Editing a nanobody against an RNA methyltransferase domain

The target is an RNA 2-O ribose methyltransferase substrate binding domain-containing protein from the Parcubacteria group.

Target sequence: MLEKSVLKHLTKLKLKKNRKEELEFVVEGLKGVNDALTSAMEVILVVIDGKLRDEKDFVDIIKKAENKGVAVTYCGRQDIDKIKDTETFSGILAVIAQRNSTLDNFDDGPIICLEDINDPGNLGTIIRTADWFGFKNILLSSDTVDVYNPKTVRSTMGSVFHLNFFKTANLFQTLEKIKKEYEYKLYALDLNGEDYKKIKSENKVVYIFGSESHGISPDIEKIVDKSYTIPGQGKAESLNVAVSAAIIMSHLS

Starting nanobody, numbered sequentially along the chain: QVQLQESGGGLVQAGGSLTLSCAVSGLTSSIRVMGWFRQAPGKEREFVAAIYVYLGVTYYTDSVKGRFTISRDNAKNTVFLQMNSLKPEDTAVYYCAALGPRQGFSITDPEEYDYWGQGTQVTVSS

The two are predicted to dock like this:
Amino acid sequence: MLEKSVLKHLTKLKLKKNRKEELEFVVEGLKGVNDALTSAMEVILVVIDGKLRDEKDFVDIIKKAENKGVAVTYCGRQDIDKIKDTETFSGILAVIAQRNSTLDNFDDGPIICLEDINDPGNLGTIIRTADWFGFKNILLSSDTVDVYNPKTVRSTMGSVFHLNFFKTANLFQTLEKIKKEYEYKLYALDLNGEDYKKIKSENKVVYIFGSESHGISPDIEKIVDKSYTIPGQGKAESLNVAVSAAIIMSHLS
Amino acid sequence: QVQLQESGGGLVQAGGSLTLSCAVSGLTSSIRVMGWFRQAPGKEREFVAAIYVYLGVTYYTDSVKGRFTISRDNAKNTVFLQMNSLKPEDTAVYYCAALGPRQGFSITDPEEYDYWGQGTQVTVSS
């Protein structure tokens, strides 16, 4: 059974405003917790279902947490409904400190820019794909879903621990700054534009993906240097944004 | 601004006990970790213990596990270090420290901590 203060704190982290205030987030599942413990991220606490503490995979991860000096505590049946993120609790979660990233902390290289991506699954898939192809820098509009949303975190399959994120209050102003002060080109990926196969891989480019419903906002279109598209041959009206991002990133790597 | 003031140090016989306290003033609700460090003459400052203020989880260096206990009274903004079974090797100046959320990458690294007290001397006679 969790201490009352711990249970209260874990429940608070389900809400975006509290994750932002605490600069913490939660990952659930053996894989996600293992990836967090293997990363450079600060893991604050691992919580394990007490019934599972003697099962092989849980014994192994408890040893890993202890070797890194990370506290392990145990939850009971009463706690599970309040702390679980999924329909059936996977038996383990971890509390992790967020790392703030600003524009100045981005690595050298291309930037993947996401405007109004509101599905956690799509965001998580894009993050995982970016990690796979070596794109380190993710710029997010304010209306994009929270990177530390539990479903997004799960969908990244650990990649959330490896990339730089900046969620800007004003995407237009941020893109103008990147273009003018850092000398980046802005390339839009939407339904209108030149064939994406014509894009040459360059280090100082922002690749901008817009919402599935609206595409890229009109203000941003006015400052874009070039627009590119993935040509279709069939009857589908568009691709899923995560699939589109994967095709583009694969071409550029 | 955060200000930290230690108290409770002094001279004690080996095997004895002391309780150090750290009064926190000006503390913002964003302080994530409170810690104790110590520095013996001619040695570098070393991690002793830390507590995450909201989760209540505690961490200890190996040499003090089972002998020292860190705790916090949230109502009084005070952190305590209960030191039992003291040894001459525990002789040092003990420092209270605080770490904000944006800089909590390693709780055992003194360079991560934003705020420090002035220290209190603990001397354990043999």
């Amino acid at each position: 059974m969790l201490e009352k203060s711990v249970l209260k704190h874990l429940t608070k982290l389900k809400l975006k405003k509290n994750r932002k205030e605490e600069l913490e987030f939660v990952v659930e599942g053996l894989k996600g917790v293992n990836d967090a413990l293997t990363s450079a991220m600060e893991v604050i606490l691992v919580v394990i279902d007490g019934k599972l503490r003697d099962e092989k995979d849980f014994v192994d991860i408890i040893k890993k947490a202890e070797n890194k000096g990370v506290a392990v505590t145990y939850c009971g049946r009463q706690d599970i409904d309040k702390i679980k993120d999924t329909e059936t609790f996977s038996g383990i979660l971890a509390v992790i400190a967020q790392r703030n990233s600003t524009l100045d902390n981005f690595d050298d290289g291309p930037i993947i820019c996401l405007e109004d991506i509101n599905d956690p699954g799509n965001l998580g898939t894009i993050i995982r794909t970016a990690d796979w192809f070596g794109f380190k820098n993710i710029l997010l509009s304010s209306d994009t879903v929270d990177v530390y949303n539990p479903k997004t975190v799960r969908s990244t399959m650990g990649s959330v621990f490896h990339l730089n994120f900046f969620k800007t209050a004003n995407l237009f102003q941020t893109l103008e700054k990147i273009k003018k002060e850092y000398e980046y080109k802005l390339y839009a990926l939407d339904l209108n534009g030149e064939d994406y196969k014509k894009i040459k891989s360059e280090n100082k480019v922002v690749y901008i993906f817009g919402s599935e419903s609206h595409g890229i906002s009109p203000d941003i279109e006015k400052i874009v240097d070039k627009s590119y598209t993935i040509p279709g041959q069939g009857k589908a009206e568009s691709l899923n944004v995560a699939v589109s991002a994967a095709i583009i990133m694969s071409h550029l790597s | 601004q955060v200000q930290l003031q230690e108290s409770g140090g002094g001279l004690v016989q080996a095997g004895g006990s002391l309780t150090l306290s750290c009064a926190v003033s000006g503390l913002t609700s964003s302080i994530r970790v409170m810690g104790w460090f110590r520095q013996a003459p001619g040695k570098e400052r070393e991690f002793v213990a830390a507590i995450y203020v909201y989760l209540g989880v505690t961490y200890y260096t190996d040499s003090v596990k089972g002998r020292f206990t860190i705790s916090r009274d949230n109502a009084k903004n005070t952190v305590f270090l209960q030191m039992n079974s003291l040894k001459p090797e525990d002789t040092a100046v003990y420092y209270c420290a605080a770490l904000g959320p944006r800089q909590g990458f390693s709780i055992t690294d003194p360079e991560e901590y934003d705020y420090w007290g002035q220290g209190t001397q603990v001397t354990v006679s043999s």

Every structure and binding effect here is computed, not measured.

Problem: How does a variant with p.Gly104Phe and p.Phe105Leu, both in CDR3, bind compared with the starting design?

Solution: It is predicted to bind more weakly. Neither design settles into a reliable pose, so contacts cannot explain why. The starting design remains the template, the best design so far.

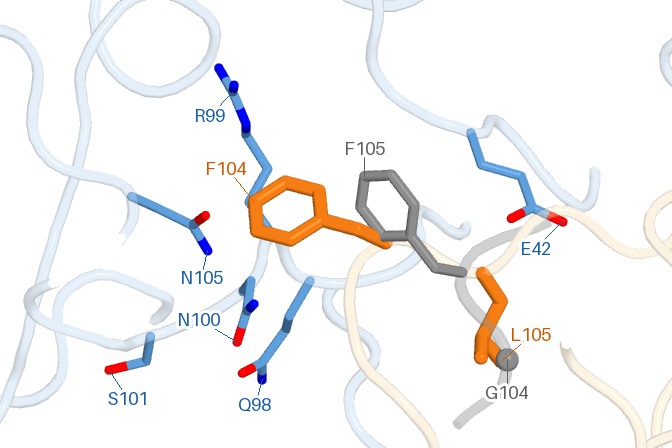
Edits p.Gly104Phe and p.Phe105Leu near target Glu42 and Arg99, with old side chains gray, new ones orange and target residues blue. Dashes in these pictures mark polar contacts in a single prediction; the text goes by what most predictions agree on, which may be fewer bonds.

Problem: What would you expect from p.Arg102Lys and p.Gly104Asn in CDR3?

Solution: Expect stronger binding, probably. A credible pose appears, with Lys102 grazing target Leu23 and Ala97. Asn104 rests against target Arg99 and hydrogen-bonds to the Asn100 backbone, which may help anchor the loop. Both edits enter the template.

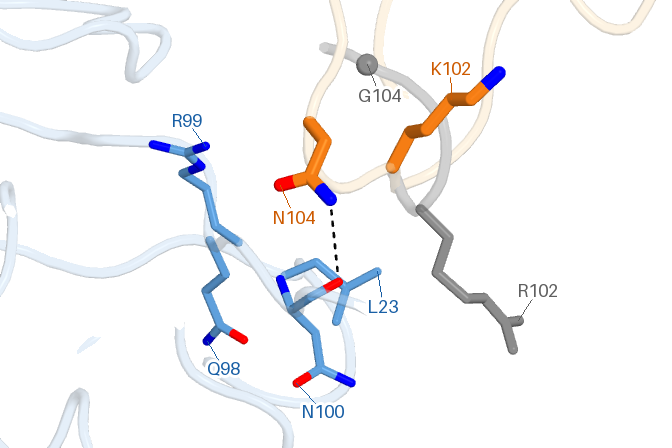
Edits p.Arg102Lys and p.Gly104Asn near target Leu23, Arg99 and Asn100.

Problem: True or false: p.Tyr54Phe in CDR2 with p.Gln103Leu in CDR3 would outperform the template.

Solution: True, by prediction. Phe54 keeps the tyrosine's contacts with target Ser5 and His9. Leu103 lies against target Leu23, Gln98 and Arg99, as glutamine did, and adds Asn100. A greasier side chain may suit this patch, although binder residues 104 and 105 lose some packing. Both edits stay.

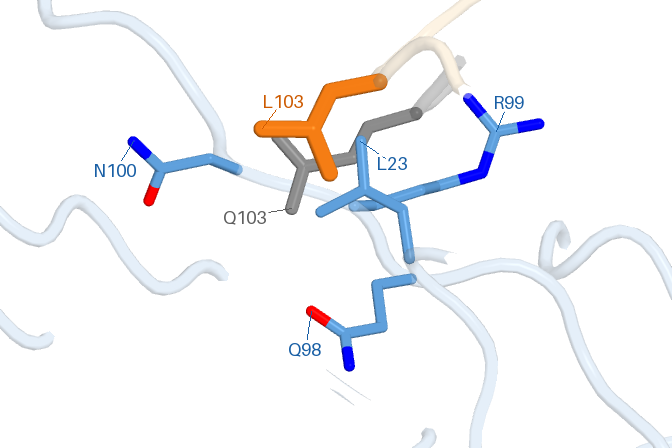
Edit p.Gln103Leu beside target Leu23, Gln98, Arg99 and Asn100.

Problem: True or false: p.Arg32Lys in CDR1, with p.Phe54Tyr and p.Leu55Pro in CDR2, weakens binding.

Solution: True, predicted binding becomes far weaker, with no dependable pose. In the template, Arg32 forms a salt bridge with target Glu22, and Leu55 nestles against target His9, Ile44 and Val95. Tyr54 was compatible with a pose earlier, so proline, which shortens the side chain and constrains the backbone, is a likelier suspect. The template stands.

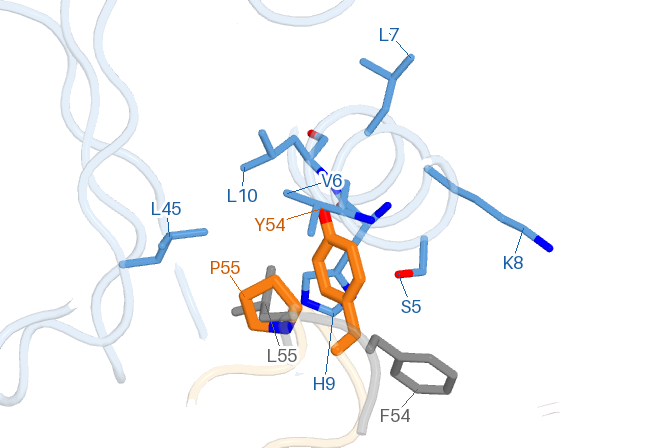
Edits p.Phe54Tyr and p.Leu55Pro near target Ser5, Val6 and His9.

Problem: How does a variant with p.Met34Val in CDR1, p.Val57Ala in CDR2 and p.Phe105Tyr in CDR3 compare?

Solution: It binds more tightly in the model. Position 34 makes no lasting contact either way. Ala57 keeps only target Ile44 of valine's partners, dropping Leu45 and Ala71, while Tyr105 gains packing on target Glu42 and Ala97. Binder Tyr59 now hydrogen-bonds to the backbone of target Val43 and Ile44, perhaps because alanine leaves room. All three edits carry forward.

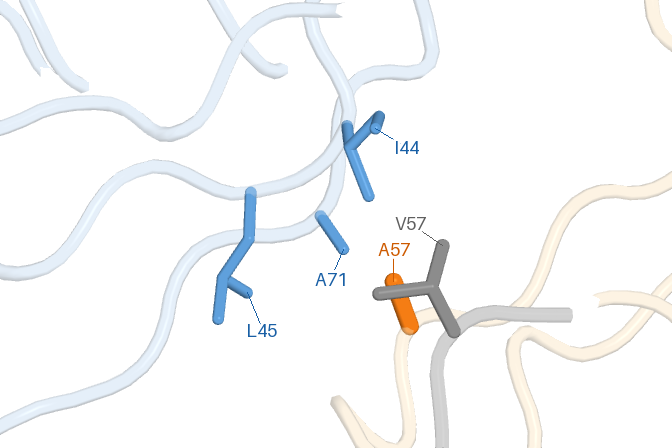
Edit p.Val57Ala beside target Ile44, Leu45 and Ala71.

Problem: What would you expect from p.Asn104Leu and p.Ile107Gln in CDR3?

Solution: Expect much weaker binding, as the modelled pose becomes unreliable. Leucine's side chain cannot reproduce a hydrogen bond like Asn104's to the target Asn100 backbone, and glutamine alters Ile107's packing against target Glu42. Either could matter, and neither is kept.

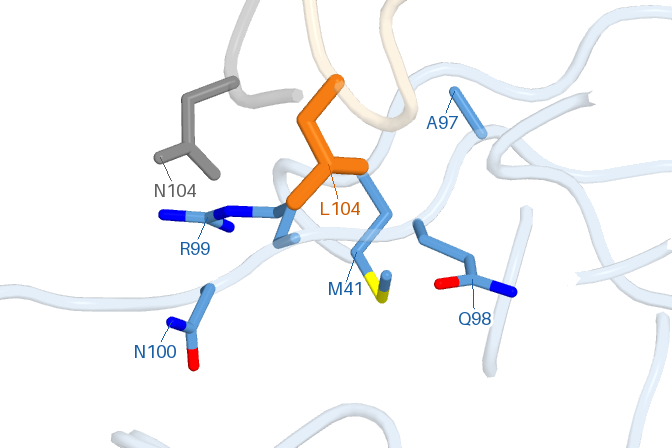
Edit p.Asn104Leu near target Arg99 and Asn100.

Problem: True or false: p.Arg32Tyr in CDR1, with p.Pro101Lys and p.Glu111Arg in CDR3, would outperform the template.

Solution: False, they are predicted to roughly tie. Tyr32 trades arginine's salt bridge with target Glu22 for packing and a hydrogen bond with Glu24. Lys101 takes over the bridge but loses proline's contacts with target Glu21 and Leu23. Position 111 stays off the interface. Gains and losses may cancel, and the template is unchanged.

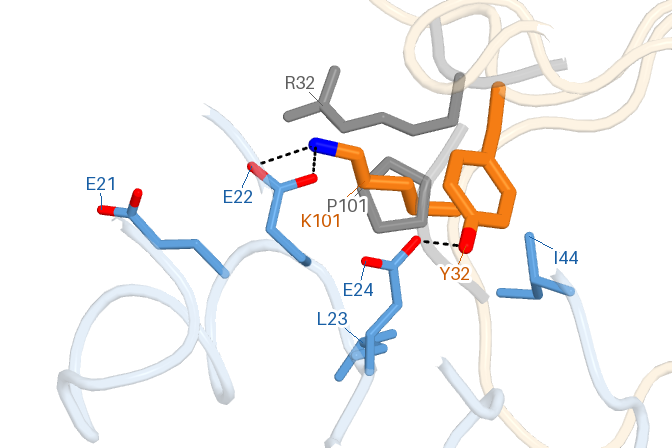
Edits p.Arg32Tyr and p.Pro101Lys beside target Glu22, Leu23 and Glu24.

Problem: True or false: p.Thr58Val and p.Tyr59Ile in CDR2 weaken binding.

Solution: False, predicted binding barely shifts. Val58 brushes target Ala71, as threonine did, and also Gly69. Ile59 loses all of tyrosine's contacts, including hydrogen bonds to the backbone of target Val43, Ile44 and Ala71. The contacts do not explain why this costs so little. The template stays.

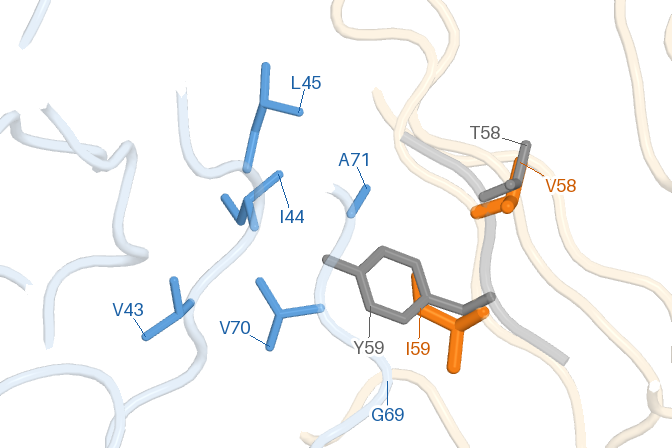
Edits p.Thr58Val and p.Tyr59Ile near target Ile44, Gly69 and Ala71.

Problem: How does a variant with p.Arg32Tyr, p.Phe54His and p.Pro101Lys, one edit per CDR, compare?

Solution: It is predicted to bind more tightly. Tyr32 again engages target Glu24, and Lys101 bridges to Glu22, now retaining Leu23. His54 gives up a backbone hydrogen bond to target Ser5, but leans on His9 and hydrogen-bonds to Glu24, which phenylalanine's ring cannot do. The other two edits only tied alongside p.Glu111Arg, so histidine plausibly helps, though it is not tested alone. All three are adopted.

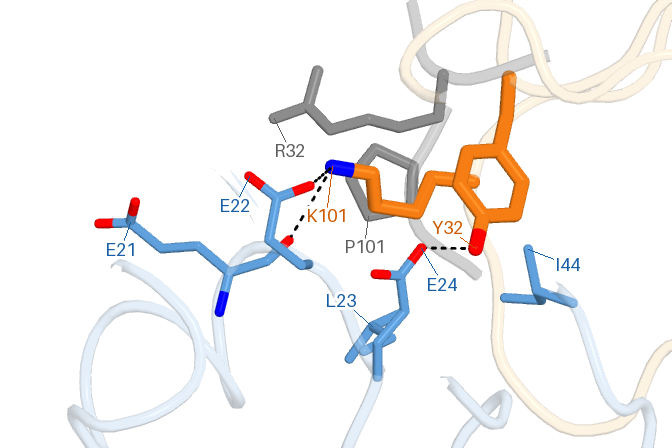
Edits p.Arg32Tyr and p.Pro101Lys with target Glu21 through Glu24.

Problem: What would you expect from p.Tyr52Phe in CDR2, with p.Leu103Glu and p.Tyr105Ser in CDR3?

Solution: Expect far weaker binding, with no convincing pose. Position 52, against target Ile44, loses only a hydroxyl. The other edits look more disruptive: Glu103 brings charge to leucine's spot on target Leu23, and Ser105 lacks the ring that covered target Glu42 and Ala97. The template is retained.

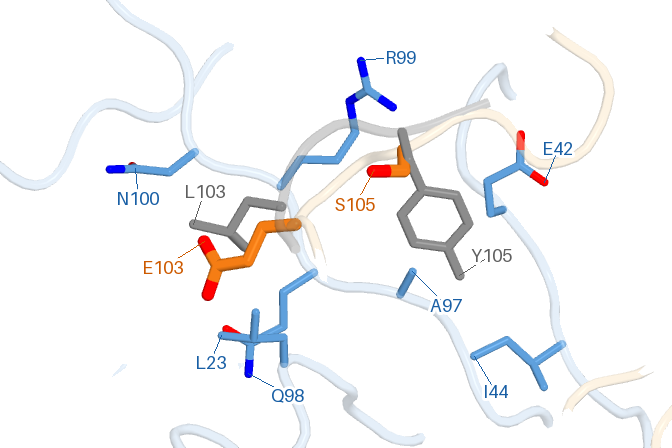
Edits p.Leu103Glu and p.Tyr105Ser near target Leu23, Glu42 and Ala97.

Problem: True or false: p.Tyr52Val and p.Thr58Ser in CDR2 would outperform the template.

Solution: False, the variant is predicted to underperform badly. Val52 still touches target Ile44, but Ser58 loses threonine's backbone-to-backbone hydrogen bond with target Ala71, and binder Ala57 comes off target Ile44 and Leu45. The smaller side chains may support this strand less well. Both edits are dropped.

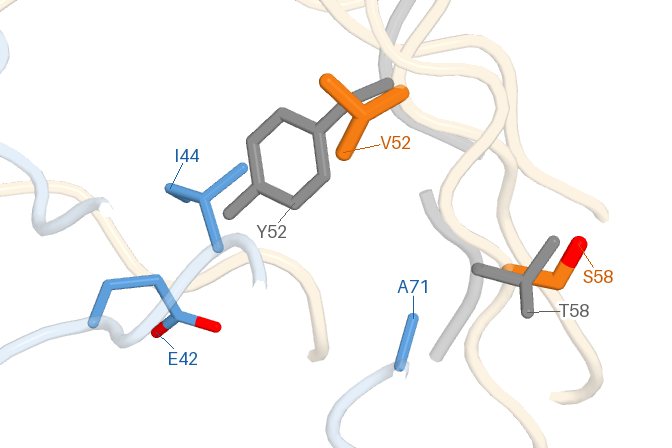
Edits p.Tyr52Val and p.Thr58Ser near target Ile44 and Ala71.

Problem: True or false: p.Tyr52Pro and p.Ala57Asp in CDR2 weaken binding.

Solution: True, predicted binding falls sharply and the pose becomes uncertain. Both original residues lie on target Ile44, and Ala57 also meets Leu45. Proline removes the ring, while aspartate probably pushes a charge against hydrophobic side chains. The template stands.

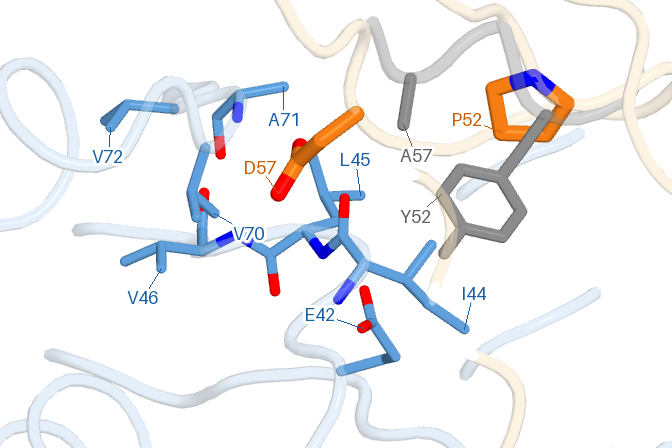
Edits p.Tyr52Pro and p.Ala57Asp near target Ile44 and Leu45.

Problem: How does a variant with p.Leu55Pro and p.Ala57Leu in CDR2 and p.Lys101Arg in CDR3 compare?

Solution: It binds far more weakly in the model, without a trustworthy pose. Proline again replaces Leu55, here seated on target Val6 and His9, and Leu57 may crowd target Ile44 and Leu45. Arg101 preserves the charge that paired with target Glu22, making it less suspect. None is kept.

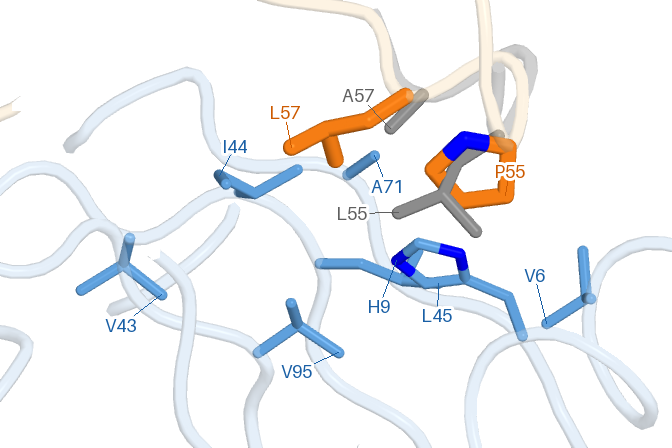
Edits p.Leu55Pro and p.Ala57Leu near target Val6, His9, Ile44 and Leu45.

Problem: What would you expect from p.Ser106Arg, p.Ile107Arg, p.Thr108Ser and p.Glu112Asp in CDR3?

Solution: Expect stronger binding, probably. Ser106 only skimmed target Glu42, while Ile107 packed against it and made a backbone hydrogen bond. Both arginines now form salt bridges with it, and Arg106 and Arg107 hydrogen-bond to the backbone of target Ala40 and Val43, respectively. This likely outweighs Arg106's closeness to the positive target Arg99. Positions 108 and 112 make no steady contact. All four edits are kept.

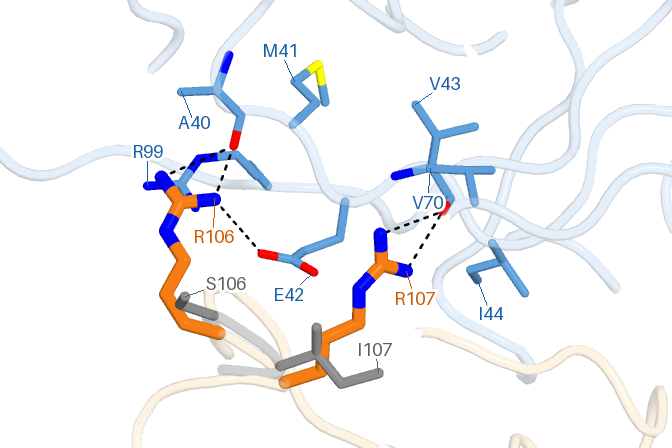
Edits p.Ser106Arg and p.Ile107Arg beside target Ala40, Glu42, Val43 and Arg99.

This design is the best overall, with a confidently modelled interface and far better predicted binding than the start.

Final nanobody: QVQLQESGGGLVQAGGSLTLSCAVSGLTSSIYVVGWFRQAPGKEREFVAAIYVHLGATYYTDSVKGRFTISRDNAKNTVFLQMNSLKPEDTAVYYCAALGKKLNYRRSDPEDYDYWGQGTQVTVSS

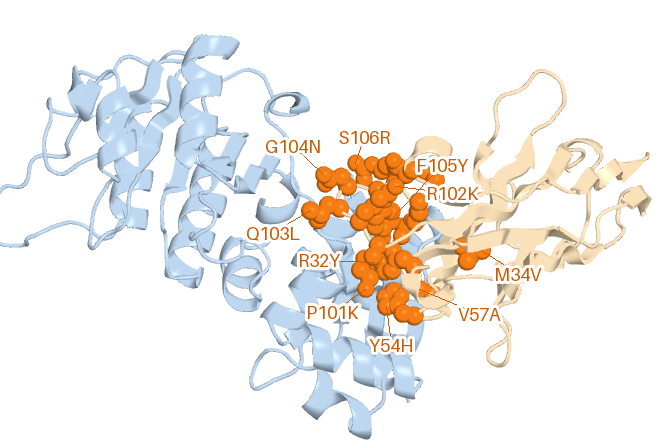
The final complex, with the target pale blue, the binder pale orange and changed side chains as orange spheres.

So what does this target want? The predictions favor positive or hydrogen-bonding partners for its glutamates: binder Lys101 for Glu22, Tyr32 and His54 for Glu24, and Arg106 and Arg107 for Glu42. They favor binder Leu55 against target Val6 and His9, Tyr52 and a small Ala57 against target Ile44, and Leu103 and Tyr105 against target Leu23 and Ala97. Binder Thr58, Tyr60 and Asn104 add hydrogen bonds to the target backbone, while Tyr59 appears replaceable.

They disfavor proline at binder positions 52 and 55, negative charge at 57 and 103, leucine at 57, smaller side chains at 52, 58 and 105, and hydrophobic replacements at 104. Since the edits came in groups, each single-position preference remains an inference.